The target is integration host factor subunit alpha from Pseudomonadota.

Target sequence: MSETLTRADLSEAIYSEVGISKVESSQIVDQIFEEMILELVDGNSVKLSSFGSFMVRQKKERIGRNPKTKEEAVIDARRVVVFRASKELKNKIVNE

Starting antibody Fv, numbered sequentially along each chain: VH: QVQLQQWGAGLLKPSETLSLTCGVYGESLTYYDWSWVRQPPGKRLEWIGEIEDDGSTQYHPSLKSRVTISLDMSKNQFSLNLTSVTAADTAVYFCARIDDFKPNYLDPWGQGTLVTVSS VL: DIQMTQSPSFVSASVGDRVTITCRASQGIKDKLAWYQQKPGKAPKLVIYAVSNLQSGVPSRFSGSGSGTEFTLTISSLQPEDFATYYCQHGGMFSSFGQGTKLEIK

Folding the sequences together gives this model.
Amino acid sequence: MSETLTRADLSEAIYSEVGISKVESSQIVDQIFEEMILELVDGNSVKLSSFGSFMVRQKKERIGRNPKTKEEAVIDARRVVVFRASKELKNKIVNE
Amino acid sequence: QVQLQQWGAGLLKPSETLSLTCGVYGESLTYYDWSWVRQPPGKRLEWIGEIEDDGSTQYHPSLKSRVTISLDMSKNQFSLNLTSVTAADTAVYFCARIDDFKPNYLDPWGQGTLVTVSS
Amino acid sequence: DIQMTQSPSFVSASVGDRVTITCRASQGIKDKLAWYQQKPGKAPKLVIYAVSNLQSGVPSRFSGSGSGTEFTLTISSLQPEDFATYYCQHGGMFSSFGQGTKLEIK
Repeated sequence: MSETLTRADLSEAIYSEVGISKVESSQIVDQIFEEMILELVDGNSVKLSSFGSFMVRQKKERIGRNPKTKEEAVIDARRVVVFRASKELKNKIVNE
Repeated sequence: QVQLQQWGAGLLKPSETLSLTCGVYGESLTYYDWSWVRQPPGKRLEWIGEIEDDGSTQYHPSLKSRVTISLDMSKNQFSLNLTSVTAADTAVYFCARIDDFKPNYLDPWGQGTLVTVSS
Repeated sequence: DIQMTQSPSFVSASVGDRVTITCRASQGIKDKLAWYQQKPGKAPKLVIYAVSNLQSGVPSRFSGSGSGTEFTLTISSLQPEDFATYYCQHGGMFSSFGQGTKLEIK
């Protein structure tokens, strides 16, 4: 089975390394993500040094083509969240 | 800092194909859209078209039948092909990044390439 | 097609003058308006985005305003390095540029 890191795993790491309660550890993780969400909803970036940045793209409307029917249609303007890895993270992934 | 550098042949005969390449340095093609703009001598800037990082394109309607913009993700480059050129296609051609984190404006630009279509 | 018309086509002004350039769109473009500065032999440089936002590294003497179909770029105290041609651009589905305004020192 593939292994996926979750919020619970982050909370457990805080509990194990810092020694505050599991409830407090979970609340800290939740607070971190809530602060990030609030900034992204406002259209701002979230920079995490040596890890990466979350940024919001404000994509303009354009003409798209339905792949099934080949008909052109307007694709509405939209906001998209993207993650951009730092140079340090990219280097660590390449070097294994 | 992101830099765009352009290259390609600058002198063409009528009916040939204009082919320019823009190399992107200091940043991945991913996360931005990419554009070509031209400027005939002494005239206004003219948007040619753009390509999204997923390969989707949009072209100025007057050029749509002759223009192709392409990405090469392995080389971190994008290109412009304009077929069946005439003297009216003589211009300085610029590549540019579309910065849609600052809603859809061109920054930075390549250095420009003068393309002259002679007889 | 949305056509962008700039006025005036030329401005002759002295260092220290206040200069205003107007851009008019053939139909409403909301806040999808940018201003570029281009010096001879160089690529354009972004000055103002989304009508009124100053691009990083651009002096505060530059400002933008407007809405709908009429927009202005103002230089509050002209400096020698501000000689250039200025272009407005709408950033809609099919982008287009104004014809340019050449700013010369008197």

All structures and binding effects here are computed predictions, not measurements.

## Candidate 1

Problem: Heavy-chain Asp100 salt-bridges target Arg57 and pairs backbones with target Gln58; heavy-chain Lys102 makes no lasting contact. Does Asp100Thr + Lys102Ser improve predicted affinity over the starting design?

Solution: No, it is about equal, and the start remains the current lead. Thr100 hydrogen-bonds to Arg57 and keeps the backbone pairing, so a charge seems dispensable here.

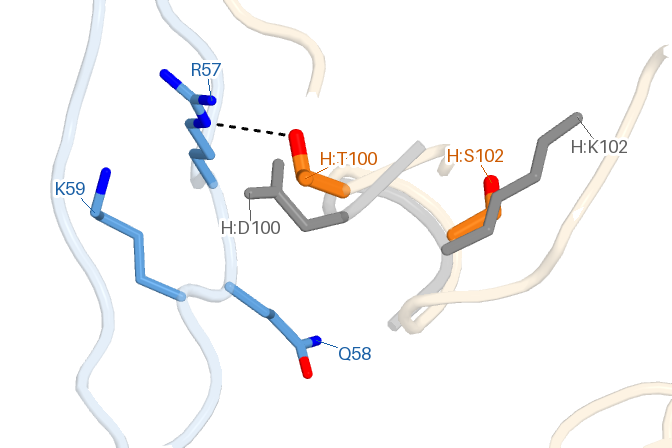
Heavy-chain Asp100Thr + Lys102Ser near target Arg57, Gln58 and Lys59, with old side chains gray, new ones orange and target residues blue. Here and below, any dashes link polar atoms that lie close in one sampled model; the text counts only contacts that most of the models share.

## Candidate 2

Problem: Heavy-chain Tyr31 lies against target Arg84, its backbone hydrogen-bonding to target Arg57; heavy-chain Ser56 grazes target Arg62. Would Tyr31Asp + Ser56Thr be predicted to mature affinity?

Solution: No, predicted affinity erodes sharply, and the complex cannot be modelled reliably. Aspartate may poorly replace the ring's packing, even beside arginines, though Thr56 could share responsibility.

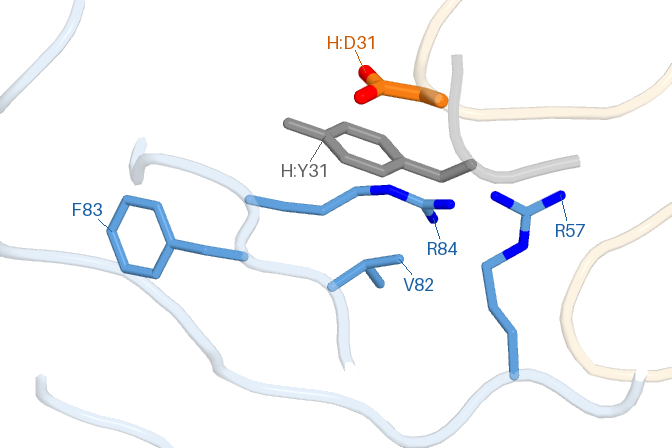
Heavy-chain Tyr31Asp near target Arg57, Val82, Phe83 and Arg84.

## Candidate 3

Problem: Heavy-chain Tyr32 only brushes target Arg57 and Arg84. What is the expected affinity change for Tyr32Leu?

Solution: A large decrease, with no dependable binding geometry. Such light contacts do not explain it; perhaps the ring supports the shape of CDR-H1.

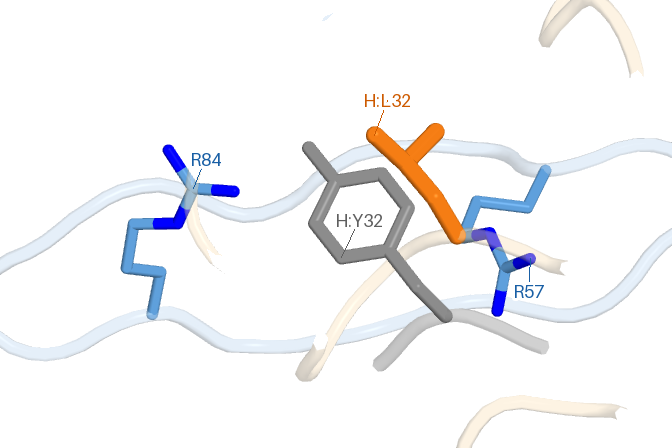
Heavy-chain Tyr32Leu near target Arg57 and Arg84.

## Candidate 4

Problem: Heavy-chain Phe101 rests on target Met55, Val56, Arg57 and Val82, while heavy-chain Tyr31 contacts target Arg57 and Arg84. Could Tyr31Asp + Phe101Met weaken the predicted interaction?

Solution: Yes, it likely does, and the binder's placement becomes uncertain. Both substitutions remove aromatic packing. Asp31 recurs from candidate 2, making it a suspect, but it is never tested alone.

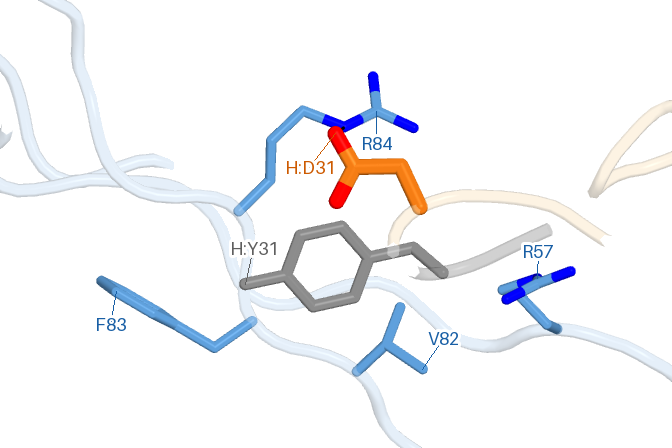
Heavy-chain Tyr31Asp beside target Arg57, Val82, Phe83 and Arg84.

## Candidate 5

Problem: Heavy-chain Asp33 salt-bridges target Arg57 and Lys59; light-chain Gly91 skims target Lys60. Say whether Asp33Asn + Gly91Ile hurts or helps predicted binding.

Solution: It helps, and this becomes the current lead. Asn33 hydrogen-bonds to Arg57, while Ile91 still hardly reaches Lys60. A neutral amide may be easier to bury among the binder's nearby acids, or isoleucine may steady CDR-L3.

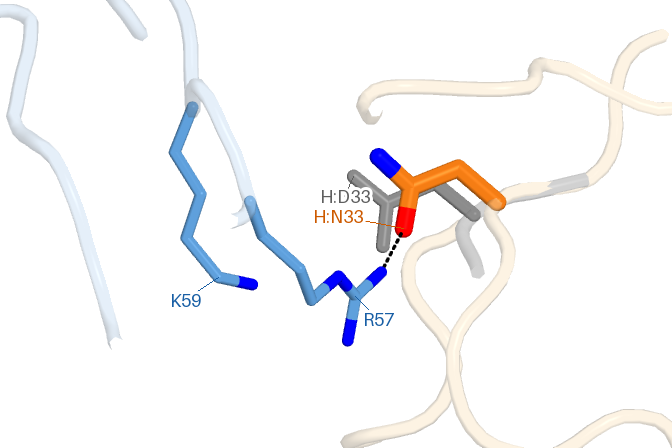
Heavy-chain Asp33Asn near target Arg57 and Lys59.

## Candidate 6

Problem: Heavy-chain Thr30 and Ser56 lightly touch target Arg84 and Arg62, respectively. Does Thr30Tyr + Ser56Asn give better predicted affinity than the current lead?

Solution: No, about equal, so neither is kept. Asn56 settles against Arg62, but Tyr30 finds no stable partner, and heavy-chain Tyr32 loses a hydrogen bond to Arg84. Both positions seem peripheral.

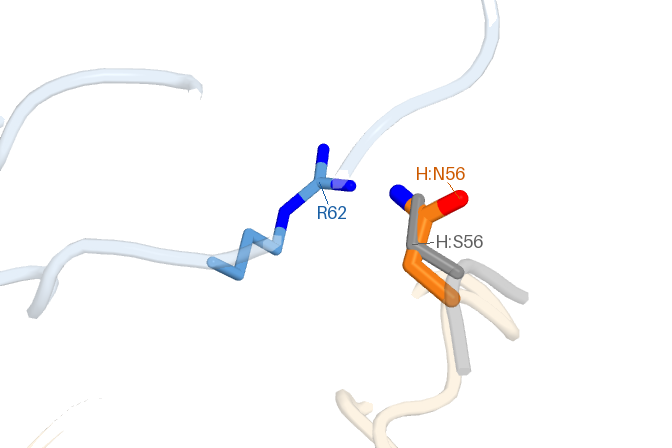
Heavy-chain Ser56Asn near target Arg62.

## Candidate 7

Problem: Heavy-chain Asn33 hydrogen-bonds to target Arg57; light-chain Met93 lies across target Glu61, Arg62, Ile63 and Val74. Would Asn33Asp + Met93Leu count as affinity-maturing in the model?

Solution: No, predicted affinity erodes. Asp33 regains its salt bridges, while Leu93 adds backbone hydrogen bonds to target Lys60 and Glu61 but misses Val74. Burying the charge or shortening the side chain may outweigh those gains.

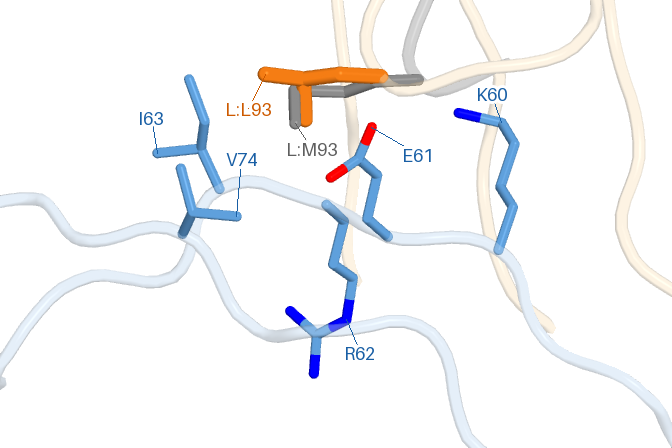
Light-chain Met93Leu near target Lys60, Glu61, Arg62, Ile63 and Val74.

## Candidate 8

Problem: Heavy-chain Ser56 sits at the edge of target Arg62, and light-chain Met93 reaches from target Glu61 to Val74. What affinity change is expected for Ser56Ile + Met93Leu?

Solution: None to speak of, and the current lead stands. Ile56 leans on Arg62; Leu93 again misses Val74. Unless Ile56 compensates, leucine is tolerated, which points toward Asp33 as the liability in candidate 7.

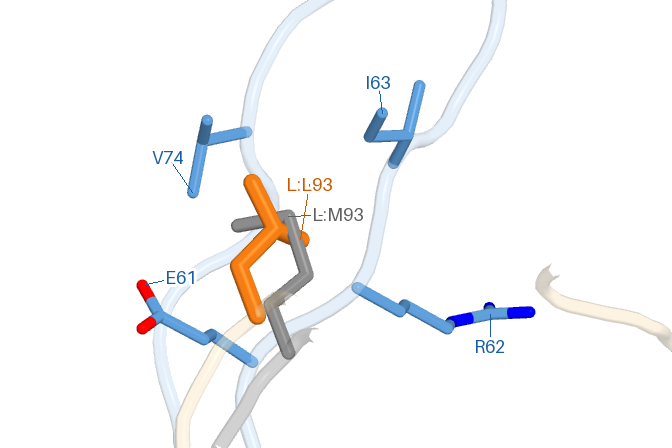
Light-chain Met93Leu near target Glu61, Arg62, Ile63 and Val74.

## Candidate 9

Problem: Heavy-chain Phe101 covers target Met55, Val56, Arg57 and Val82. Could Phe101Tyr weaken the modelled interaction?

Solution: Unlikely; it is predicted to strengthen it, and Tyr101 joins the current lead. The ring leaves Val82 but keeps its other packing, and the residue's backbone hydrogen-bonds to target Gln58. The hydroxyl has no evident partner, so it may act by reseating the ring.

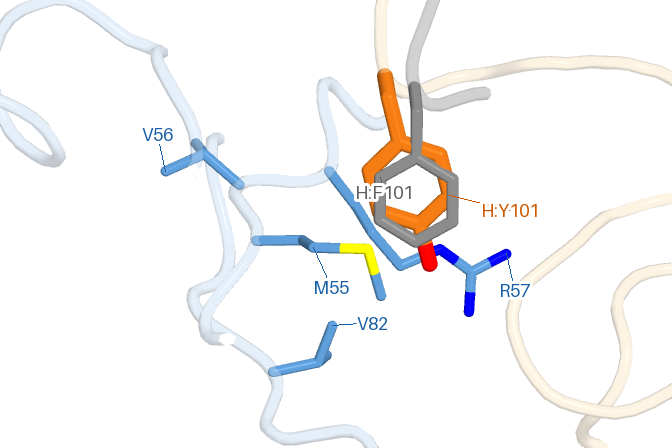
Heavy-chain Phe101Tyr near target Met55, Val56, Arg57 and Val82.

## Candidate 10

Problem: Heavy-chain Asp100 salt-bridges target Arg57, and heavy-chain Pro103 now only grazes target Gln58. Say whether Asp100Ser + Pro103Ser hurts or helps computed binding.

Solution: It helps, and both are carried forward. Ser100 hydrogen-bonds to Arg57 and preserves the backbone pairing with Gln58; Ser103 makes no persistent contact. Heavy-chain Tyr31 gains packing on target Val82, and heavy-chain Tyr32 a backbone hydrogen bond to Arg57. A smaller residue at 100, or release from proline's constraint, may let the loops settle.

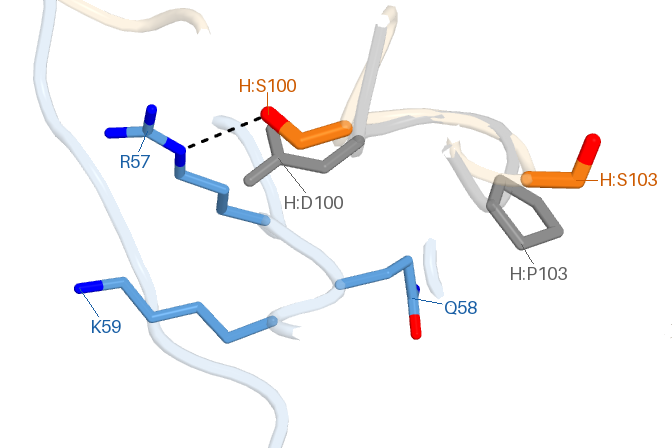
Heavy-chain Asp100Ser + Pro103Ser near target Arg57, Gln58 and Lys59.

## Candidate 11

Problem: Heavy-chain Tyr31 packs against target Val82 and Arg84, and heavy-chain Tyr101 against target Met55, Val56 and Arg57. Does Tyr31Ile + Tyr101Phe give better predicted affinity than the current lead?

Solution: No, poorer. Both replacements keep the same partners, so the contacts offer no explanation. Candidate 9 suggests that reverting to phenylalanine contributes, leaving the effect of Ile31 unresolved.

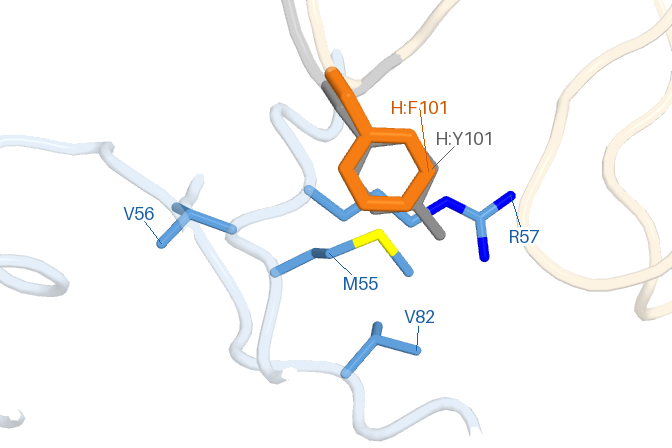
Heavy-chain Tyr101Phe near target Met55, Val56, Arg57 and Val82.

## Candidate 12

Problem: Heavy-chain Ser100 hydrogen-bonds to target Arg57 and Gln58, while heavy-chain Tyr101 covers target Met55 through Arg57. Would Ser100Tyr + Tyr101Lys be expected to mature affinity?

Solution: No, predicted affinity falls steeply, and no trustworthy complex emerges. Tyrosine may crowd the backbone pairing, while lysine would trade a ring for a positive charge beside Arg57.

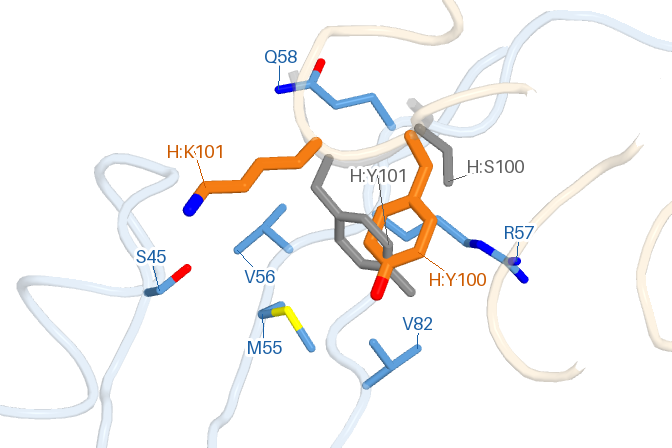
Heavy-chain Ser100Tyr + Tyr101Lys near target Ser45, Met55, Val56, Arg57, Gln58 and Val82.

## Candidate 13

Problem: Light-chain Gly92 hydrogen-bonds through its backbone to target Lys60. What is the expected affinity change for Gly92Asp?

Solution: Essentially none, so glycine stays. The backbone bond survives, and heavy-chain Ser103 gains one to target Gln58. However, Asp92 lies near the like-charged target Glu61, possibly cancelling any benefit.

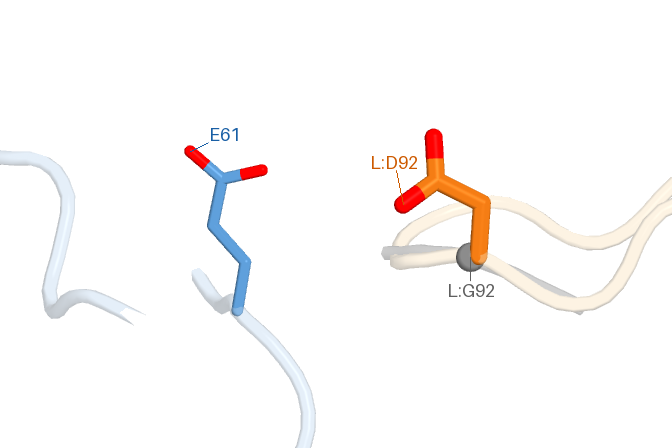
Light-chain Gly92Asp near target Glu61.

## Candidate 14

Problem: Heavy-chain Asp53 salt-bridges target Arg57; light-chain Met93 contacts target Glu61, Arg62, Ile63 and Val74. Could Asp53Tyr + Met93Leu weaken predicted binding?

Solution: Yes, it likely does. Tyr53 merely rests against Arg57, whose hydrogen bonds shift from heavy-chain Tyr32 and Asn33 to heavy-chain Thr30 and Tyr101. Leu93 misses Val74, but seemed tolerable in candidate 8, so the lost salt bridge is the likelier cause.

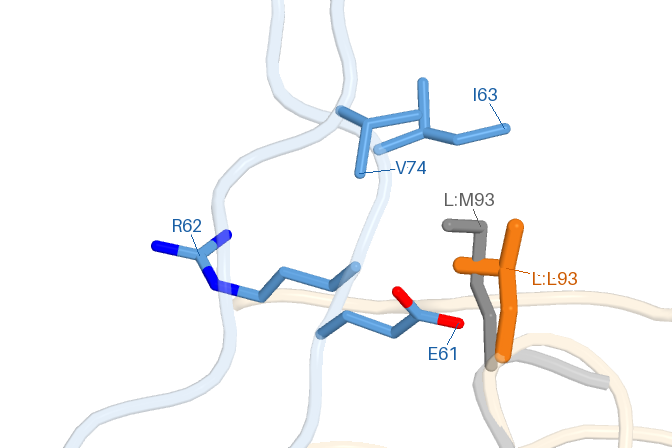
Light-chain Met93Leu beside target Glu61, Arg62, Ile63 and Val74.

## Candidate 15

Problem: Light-chain Phe94 and Ser95 make glancing contact with target Ile63 and Lys60, respectively. Say whether Phe94Ser + Ser95Lys hurts or helps modelled binding.

Solution: It hurts greatly, leaving the binding arrangement unresolved. Phe94 may brace CDR-L3, and Lys95 could repel Lys60; their effects cannot be separated.

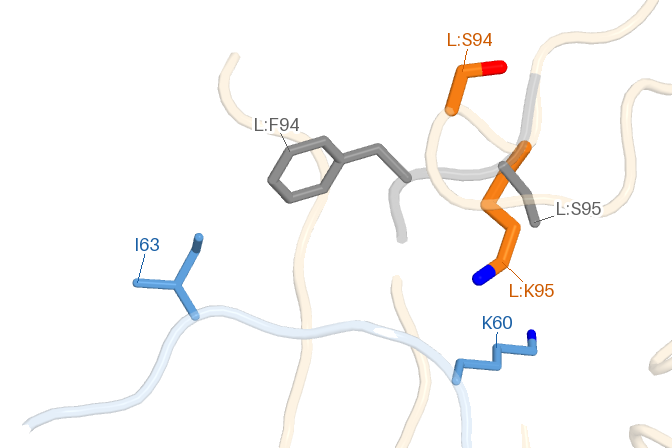
Light-chain Phe94Ser + Ser95Lys near target Lys60 and Ile63.

## What the predictions favor

Candidate 10 is the best overall, carrying heavy-chain Asp33Asn + Asp100Ser + Phe101Tyr + Pro103Ser and light-chain Gly91Ile. It is predicted to bind far better than the start, with moderate confidence in its interface.

Final sequence: VH: QVQLQQWGAGLLKPSETLSLTCGVYGESLTYYNWSWVRQPPGKRLEWIGEIEDDGSTQYHPSLKSRVTISLDMSKNQFSLNLTSVTAADTAVYFCARIDSYKSNYLDPWGQGTLVTVSS VL: DIQMTQSPSFVSASVGDRVTITCRASQGIKDKLAWYQQKPGKAPKLVIYAVSNLQSGVPSRFSGSGSGTEFTLTISSLQPEDFATYYCQHIGMFSSFGQGTKLEIK

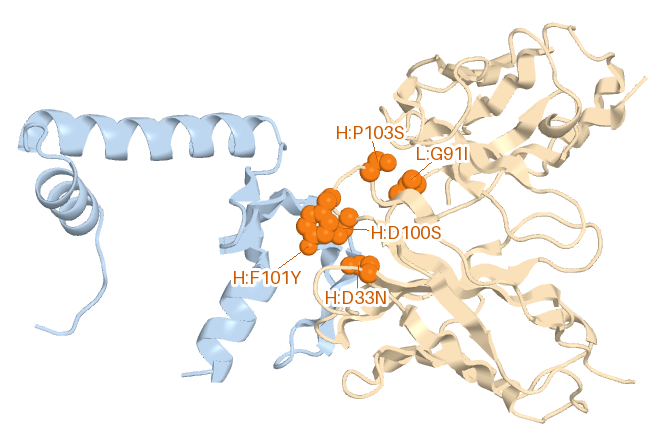
The whole final complex, with the target pale blue, the binder pale orange and side chains that differ from the start as orange spheres.

The predictions favor surrounding target Arg57 with an acid at heavy-chain 53 and small, neutral hydrogen-bonding residues at heavy-chain 33 and 100, with 100 also pairing backbones with target Gln58. They favor tyrosine at heavy-chain 101 over target Met55 through Arg57, and keeping heavy-chain Tyr31 and Tyr32, the former against target Val82 and Arg84.

Around this core, heavy-chain Glu27, Glu50, Glu52 and Lys64, never varied, pair with target Arg84, Lys60, Lys59 and Glu72, respectively. Light-chain 93 suits a hydrophobic side chain along target Glu61 through Ile63, with methionine also reaching Val74.

The modelled results argue against adding acids simply because the surface is basic. They also caution against combining bulk at heavy-chain 100 with positive charge at 101, and against stripping rings that hardly touch the target, such as heavy-chain Tyr32 and possibly light-chain Phe94.